Substitutions in a nanobody against a CobW C-terminal domain

The target was a CobW C-terminal domain-containing protein from Bacillota: MHEAAVSRTVELRPPHPLSAGELEGIVSRLLLRLAEGLSIKGVVPGHIKAFVAEGEPYAAFSCTKPGKVVTRASKDWSGSVFLKPSLSLNVVVFGPAKDEVENLVEKCLVDLPQ

The starting nanobody, numbered sequentially along its chain: QVQLVESGGGLVQAGGSLRLSCAVSGRIPSSRGMGWFRQAPGKEREFVATIMLALGETLYADSVKGRFTISRDTAKNMVFLQMNSLKIEDTALYYCAVLKFLQWVLEYKESDVLYWGQGTQVTVSS

Backbone model:
């Protein structure tokens, strides 16, 4: 059984400032796409996590099965506006080859506002 | 401007313990990480331990897992490294660091560091 671990950090550059809800939507869609591409028998064999921040406000996102993203955010997250938030993605899965995971991650990241 | 001041280094016999402290002057966003690196004589500076300030998650170099514990006191604006079961190969100059990147990285390198302290010497004798 082989572990594939992929991490990427990107700075998002949306064309307009994002509300917390808009940013949550972007990140949740990213994780759900990854989960769908990496799931086996309805579960992710590992974890898919993201940490998003700009200064003090932050949110941590995780997805271990398709269709469900769990979010934990700082108290000031929901009232914040995001100009150039940083997104750090971590994918650790057992089964798929590392280059398969890397290719899927790069494909999903291309669609983010950068 | 952020300043980091390490203390707690010294001479200790193998098998002993030390606790390093890092006093932080200035404000570090809770979205960042802090950690410890070390440099043994004639070697490159290497990652030892980090703690993510927001969620408290920690990461350790394999060589120190189970022996070292990183922790934080938010009220005192301090980060600590508890070093137990010290070995001669733990002898090094230990640096406190603030990281550029967010907490979900697999391994930290010198290039990931935003601010360095000046270091505190730990010497482990037989």
């Amino acid at each position: 059984m082989h572990e594939a671990a992929v991490s990427r950090t990107v700075e998002l550059r949306p064309p307009h400032p994002l509300s917390a809800g808009e940013l949550e939507g972007i990140v949740s869609r990213l994780l759900l796409r990854l989960a769908e591409g990496l799931s086996i028998k309805g579960v992710v064999p590992g974890h898919i996590k993201a940490f998003v921040a700009e200064g003090e406000p932050y949110a941590a996102f995780s997805c271990t099965k398709p269709g469900k993203v769990v979010t934990r955010a700082s108290k000031d997250w929901s009232g914040s506006v995001f100009l150039k938030p940083s997104l750090s993605l971590n994918v650790v899965v057992f089964g798929p080859a590392k280059d398969e995971v890397e290719n899927l991650v790069e494909k999903c990241l291309v669609d983010l506002p950068q | 401007q952020v300043q980091l001041v390490e203390s707690g280094g010294g001479l200790v016999q193998a098998g002993g313990s030390l606790r390093l402290s890092c006093a932080v002057s200035g404000r570090i966003p809770s979205s960042r990480g802090m950690g410890w690196f070390r440099q043994a004589p004639g070697k490159e500076r290497e990652f030892v331990a980090t703690i993510m300030l927001a969620l408290g998650e920690t990461l350790y170099a394999d060589s120190v897992k189970g022996r070292f514990t990183i922790s934080r006191d938010t009220a005192k604006n301090m980060v600590f490294l508890q070093m137990n079961s010290l070995k001669i190969e733990d002898t090094a100059l230990y640096y406190c660091a603030v990281l550029k990147f967010l907490q979900w990285v697999l391994e930290y390198k010198e290039s990931d560091v935003l601010y360095w302290g000046q270091g505190t010497q730990v010497t482990v004798s037989s």

Every structure and binding outcome here was computed rather than measured.

Round 1 made two substitutions in the binder, S31→T in CDR1 and L102→P in CDR3. Both old residues lay against the target's F51, and S31 also met Y58 and hydrogen-bonded to the G55 backbone. The pair was predicted to enhance affinity and became the best design so far. The binder shifted, with T31 covering the target's F51, A53 and Y58, and P102 staying on F51. Threonine's extra methyl may have suited this nonpolar patch, or proline may have steadied the loop.

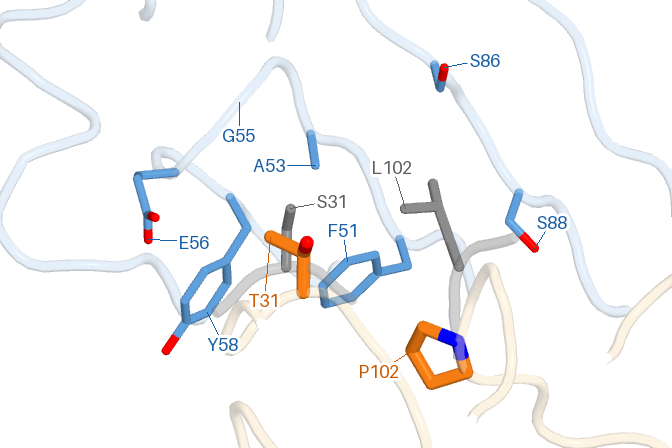
S31→T and L102→P near the target's F51, A53 and Y58, with old side chains gray, new ones orange and target residues blue. The close-ups each come from a single predicted structure, whose polar contacts are dashed; the description keeps to bonds found in a majority of the models.

Round 2 tried L55→F in CDR2, where leucine rested on the target's Y58 and R72, and P102→A, beside its F51. The complex was expected to be much less stable. The binder found no reliable placement, so contacts could not show whether the bulkier ring or the loss of proline was responsible.

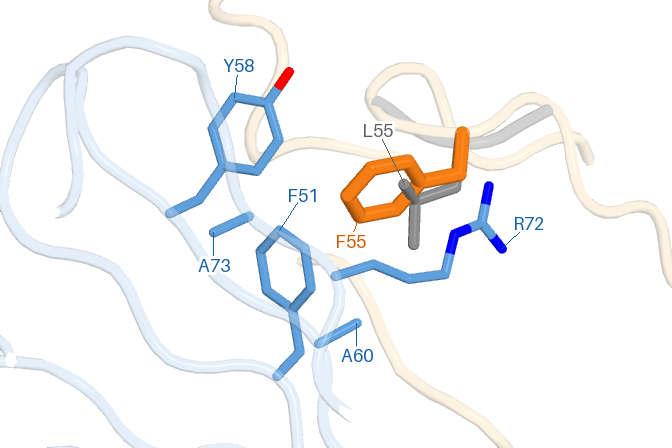
L55→F beside the target's F51, Y58 and R72.

Round 3 combined P102→Y with W104→E. Next to the proline's contact with target F51, the tryptophan spread across K49, A50, F51, A60 and N90, with a backbone hydrogen bond to N90. The pair was predicted to be highly detrimental, and no dependable complex emerged. Glutamate could in principle pair with the target's K49, but probably could not replace a broad ring.

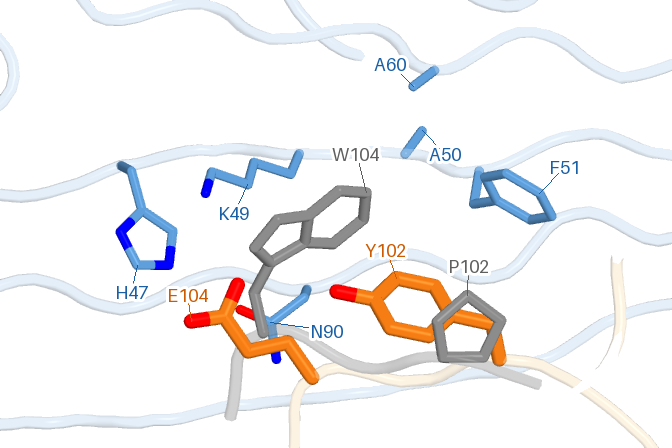
W104→E and P102→Y around the target's K49, F51 and N90.

Round 4 brought S30→E, M52→L and W104→L. S30 grazed the target's E56 and Y58, M52 leaned on its F51, and W104 covered the patch around K49. The computed verdict was detrimental. E30 made no lasting contact and L52 kept F51, while L104 held K49 and N90 but lost A50, F51 and A60. That smaller footprint was a plausible cause, as was adding negative charge near the target's E56.

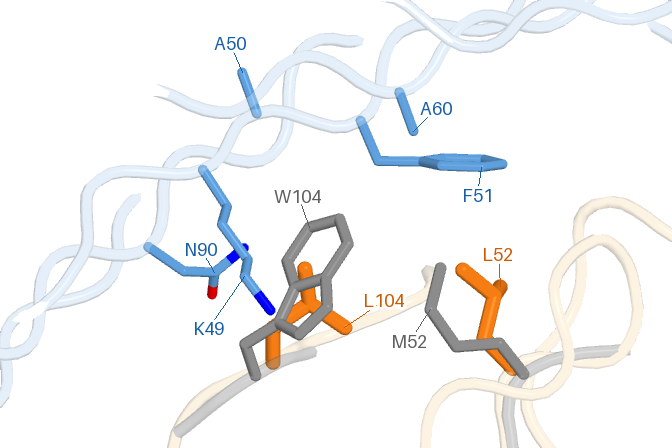
W104→L and M52→L with the target's K49, F51 and N90.

Round 5 introduced T31→V, A54→V and W104→P. T31 and A54 both touched the target's F51 and Y58, and W104 bonded to its N90 through the backbone. Predicted affinity fell sharply, and the binding position became uncertain. Proline lacks both an aromatic ring and a backbone NH, making it a likely culprit, though the valines could not be cleared.

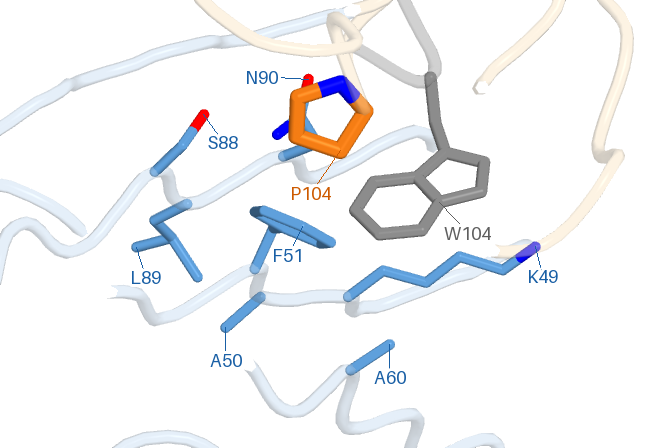
W104→P laid onto the earlier pose, by the target's K49, F51 and N90.

Round 6 paired T31→W with F101→S. The threonine sat against the target's F51, A53 and Y58, and the phenylalanine against its T9 and S86. The modelled hold was far looser, with no convincing arrangement. Tryptophan may have crowded one contact while serine emptied the other.

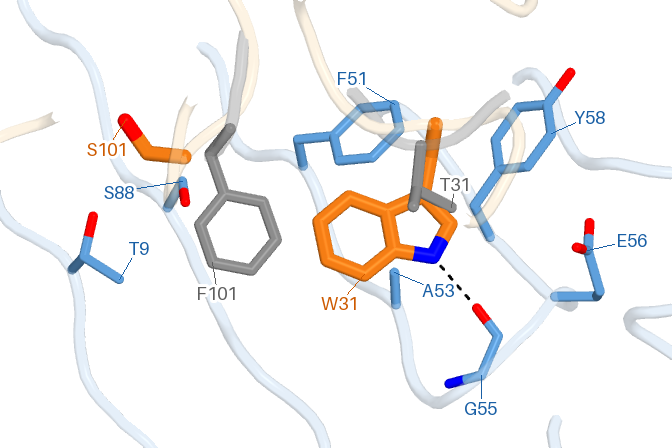
T31→W and F101→S with the target's T9, F51, A53 and Y58.

Round 7 tested R27→F, L55→F and P102→E. R27 formed a salt bridge with the target's E56, L55 touched Y58 and R72, and P102 touched F51. Together they seemed, in the prediction, to diminish affinity greatly. No trustworthy structure resulted, but removing a charge pair and placing an acid beside an aromatic ring were both plausible costs.

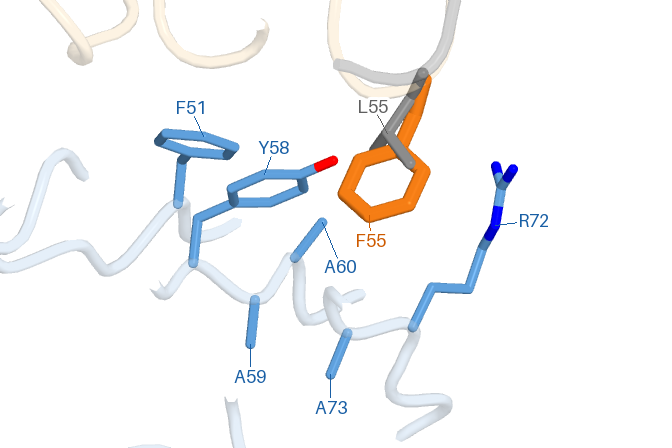
L55→F near the target's Y58, A60 and R72.

Round 8 made R27→Y, at the salt bridge to target E56, and A54→L, where alanine nestled against the target's F51 and Y58. A much less stable complex was predicted, without a well-defined pose. Tyrosine could not supply arginine's charge, and leucine may have been too large for the space by the rings.

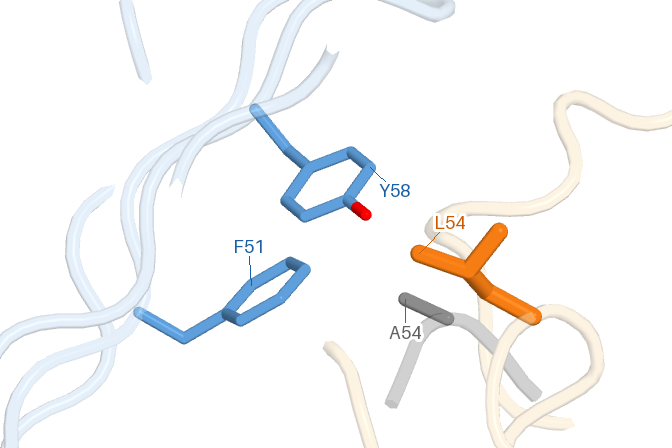
A54→L beside the target's F51 and Y58.

Round 9 tried L55→V and Q103→K. The leucine lay on the target's Y58 and R72, while the glutamine only brushed S7, S88 and N90. The pair was predicted to be about neutral and was not kept. V55 lost Y58 but stayed on R72 and made a backbone hydrogen bond to it, and K103 remained peripheral. That bond, and a new one from the binder's P102 backbone to target S88, may have offset the lost packing.

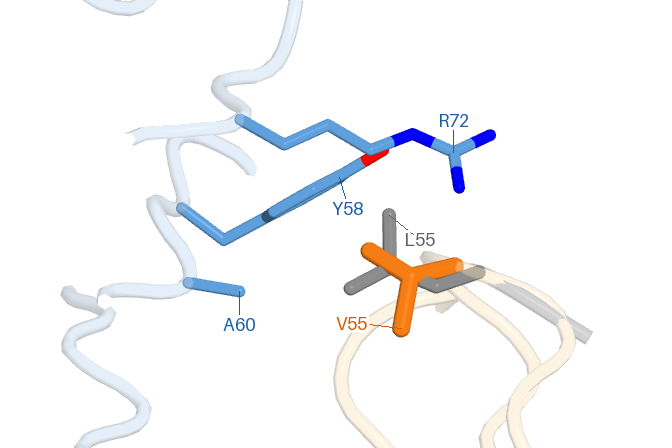
L55→V with the target's Y58, A60 and R72.

Round 10 combined L55→I, at the contact with target Y58 and R72, and P102→R, at target F51. The computed verdict was strongly detrimental, and the binder had no clear placement. Since valine had been tolerated at 55, the long, charged arginine was the likelier problem.

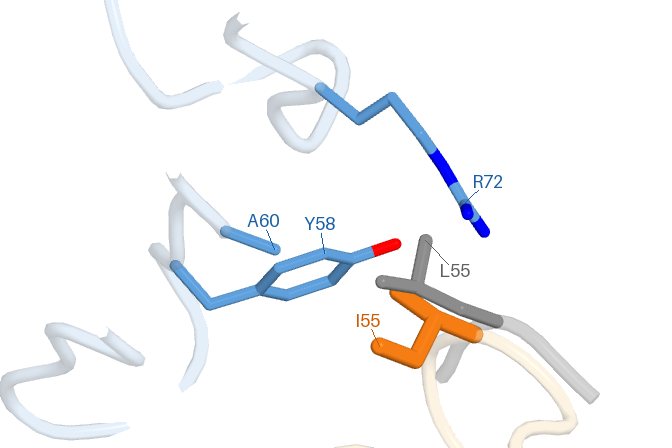
L55→I with the target's Y58, A60 and R72.

Round 11 brought L55→A and V105→F. L55 met the target's Y58 and R72, and V105 in CDR3 met its A5, N90 and V92. Predicted affinity dropped steeply, leaving no credible complex. Alanine may have offered too little surface, or phenylalanine too much bulk against the target's strands.

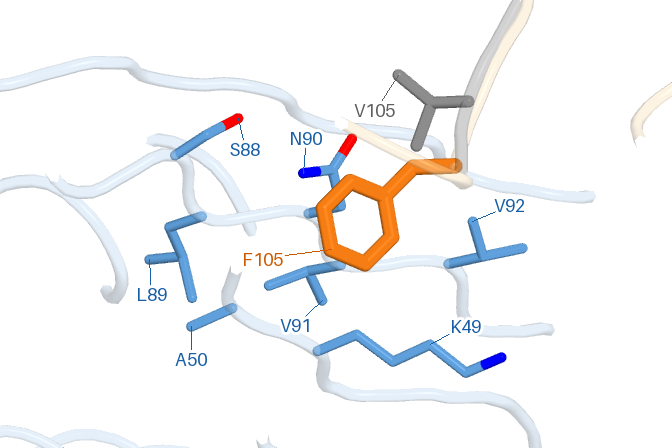
V105→F laid onto the earlier pose, near the target's N90 and V92.

Round 12 paired T31→I with P102→S, both at residues touching the target's F51. The modelled hold was much looser, and the pose was unresolved. Isoleucine removed a hydroxyl and serine released proline's restraint on the backbone, but no contacts were available to distinguish the effects.

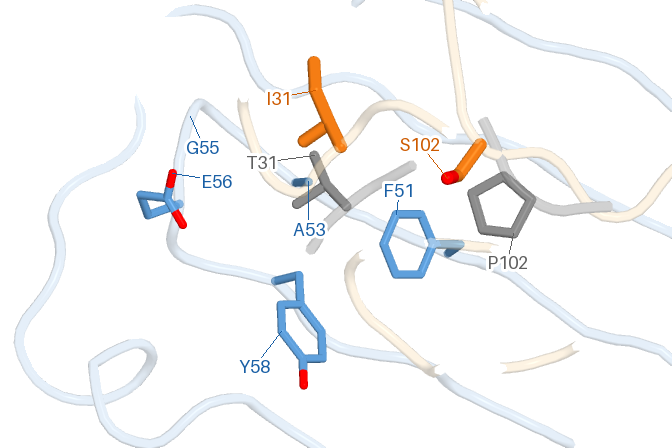
T31→I and P102→S near the target's F51, A53 and Y58.

Round 13 made P102→G and W104→Y. Both old residues lay on the target's F51, with W104 extending over K49, A50, A60 and N90. The pair was predicted to enhance affinity and became the best design so far. The binder shifted, and G102 hardly reached F51. Y104 covered the target's K49, A50, S88, L89 and N90, its backbone now bonding to S88. The binder's T31 left F51 but hydrogen-bonded to the target's G55 backbone, while L55 moved from R72 to F51. Glycine's flexibility may have allowed this seating, though the substitutions were not tested apart.

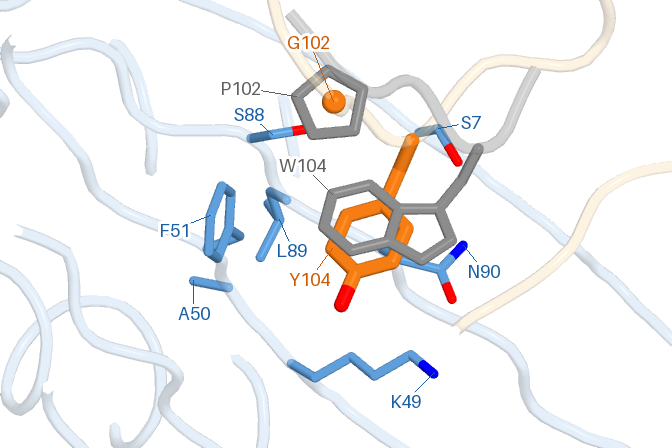
W104→Y and P102→G by the target's K49, F51 and S88, with the old binder laid onto the new pose.

Round 14 tried A54→V, against the target's F51 and Y58, and V105→S, which only skimmed its S7. The complex was expected to be less stable. V54 kept both rings and S105 stayed marginal, but the binder's L55 lost target A60. The larger residue at 54 may have nudged CDR2 out of place.

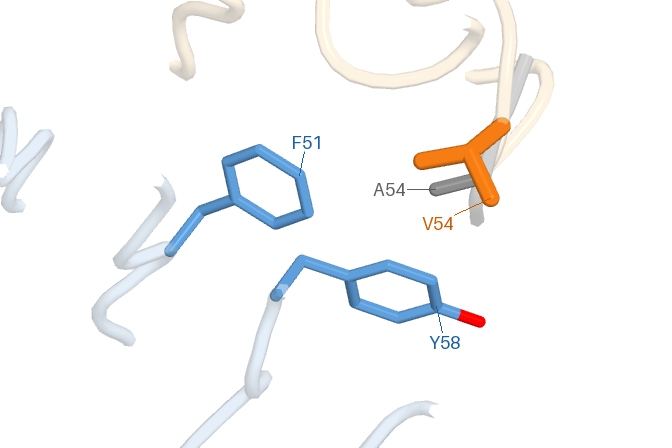
A54→V beside the target's F51 and Y58.

Round 15 introduced E57→Q, G102→A and Y104→F. E57 in CDR2 formed a salt bridge with the target's K49, G102 grazed F51, and Y104 spanned the patch from K49 to N90. The trio was predicted to be very detrimental. Q57 scarcely reached K49, whereas A102 gained contact with F51 and F104 kept the tyrosine's partners, adding a backbone bond to S7. The lost salt bridge was the clearest suspect, although alanine could also have strained a turn suited to glycine.

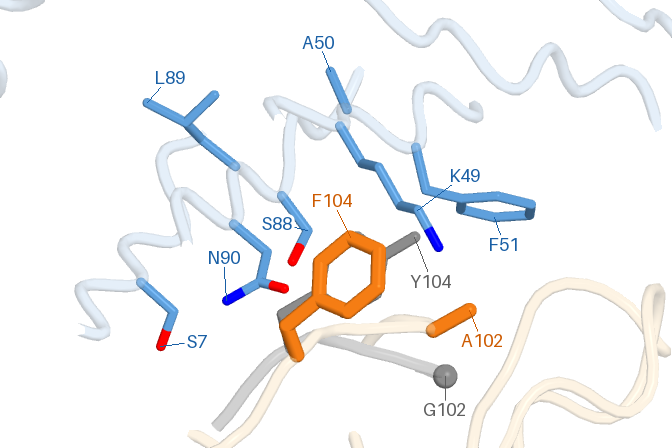
Y104→F and G102→A with the target's S7, K49, F51 and S88.

Round 16 combined T31→F and L55→V. T31 touched the target's A53, E56 and Y58 and bonded to its G55 backbone, while L55 rested on F51 and A60. The computed verdict was severely detrimental. F31 touched only G55 and E56, without the hydrogen bond, and V55 moved to R72. CDR3 contacts were rearranged too. Valine's earlier tolerance pointed toward the bulky F31, though that result came from a different pose.

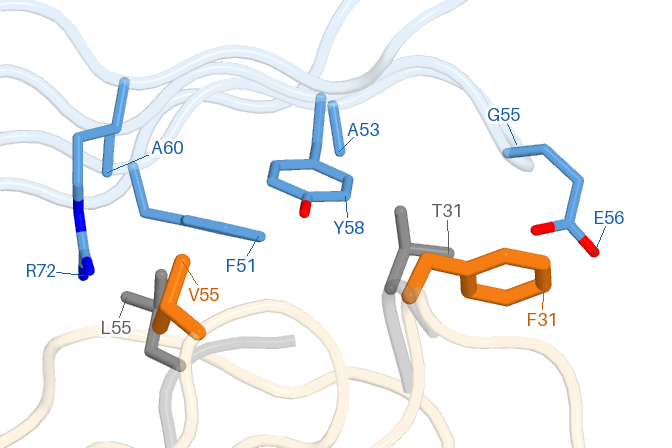
T31→F and L55→V around the target's F51, G55, E56 and R72.

Round 17 tested S30→Y, at a faint contact with target Y58, and Y104→L, on the patch around target K49 and S88. Predicted affinity decreased greatly, with no reliable structure. As in round 4, leucine may have covered too little of that patch, but both rounds also changed position 30.

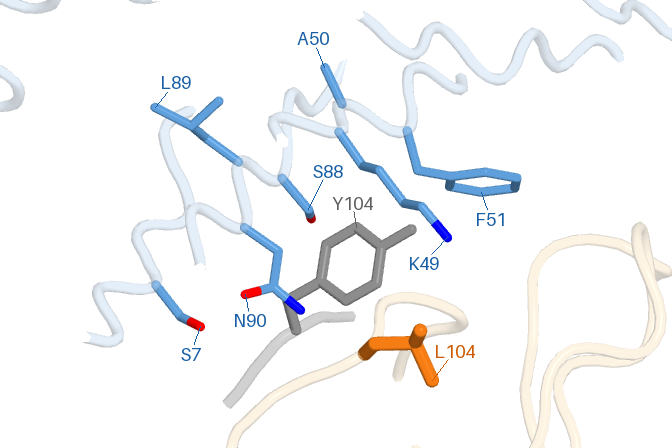
Y104→L near the target's K49, S88 and N90.

Round 18 made G56→D, Y104→W and K109→R. The binder's G56 and K109 had no steady target partners, while Y104 lay across the target's K49, A50, S88, L89 and N90. The modelled hold was tighter, making this the best design so far. W104 kept all those partners and the backbone bond to S88, and also reached F51. The larger ring was the most visible explanation, although D56 and R109, still without steady contacts, may have helped indirectly.

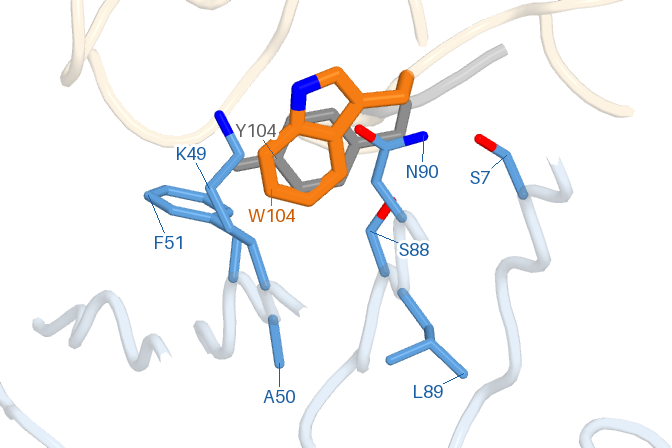
Y104→W with the target's K49, F51, S88 and N90.

Round 19 paired L55→F with W104→Q. L55 touched the target's F51 and A60, and W104 stretched from F51 to N90. The prediction was for greatly diminished affinity, and the binder had no settled position. Glutamine probably could not replace the ring's surface, and phenylalanine may have crowded CDR2.

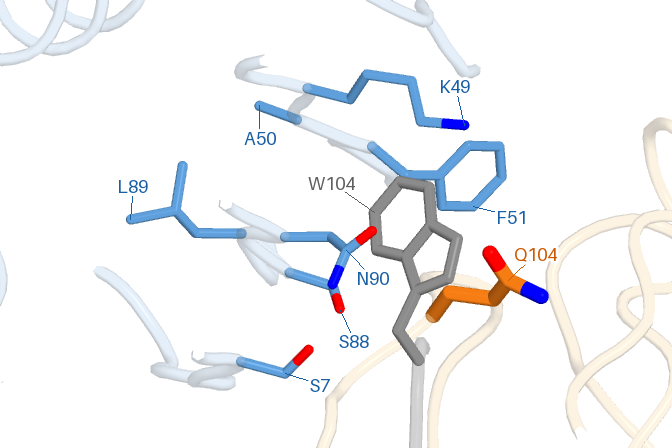
W104→Q laid onto the earlier pose, by the target's K49, F51 and S88.

The overall best was the round 18 design, with a confidently modelled interface and far better predicted binding than the start. It carried S31→T, G56→D, L102→G and K109→R, with tryptophan restored at 104: QVQLVESGGGLVQAGGSLRLSCAVSGRIPSTRGMGWFRQAPGKEREFVATIMLALDETLYADSVKGRFTISRDTAKNMVFLQMNSLKIEDTALYYCAVLKFGQWVLEYRESDVLYWGQGTQVTVSS

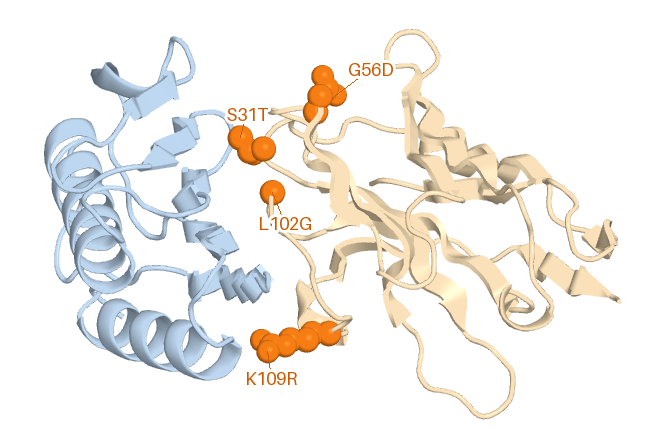
The final complex, with the target pale blue, the binder pale orange and side chains differing from the start as orange spheres.

For this target, the predictions favor a large aromatic at binder position 104, covering the strand surface around the target's K49, F51 and S88. Tryptophan reached furthest there, and tyrosine also served. Around the target's F51 and Y58, they favor modest side chains: threonine at 31, whose hydroxyl can reach the G55 backbone, alanine at 54, and the nonpolar M52 and L55. Position 102 fared best with glycine or proline, suggesting that loop shape matters more there than contact area. The binder's F101 and L106 extend the packing toward the target's T9 and A5, while R27 and E57 supply opposite charges to its E56 and K49.

The predictions argue against removing those salt bridges, enlarging 31 beyond threonine or 54 beyond alanine, putting phenylalanine at 55, charging 102, or giving up the ring at 104. Because every round combined substitutions, each of these preferences remains an inference.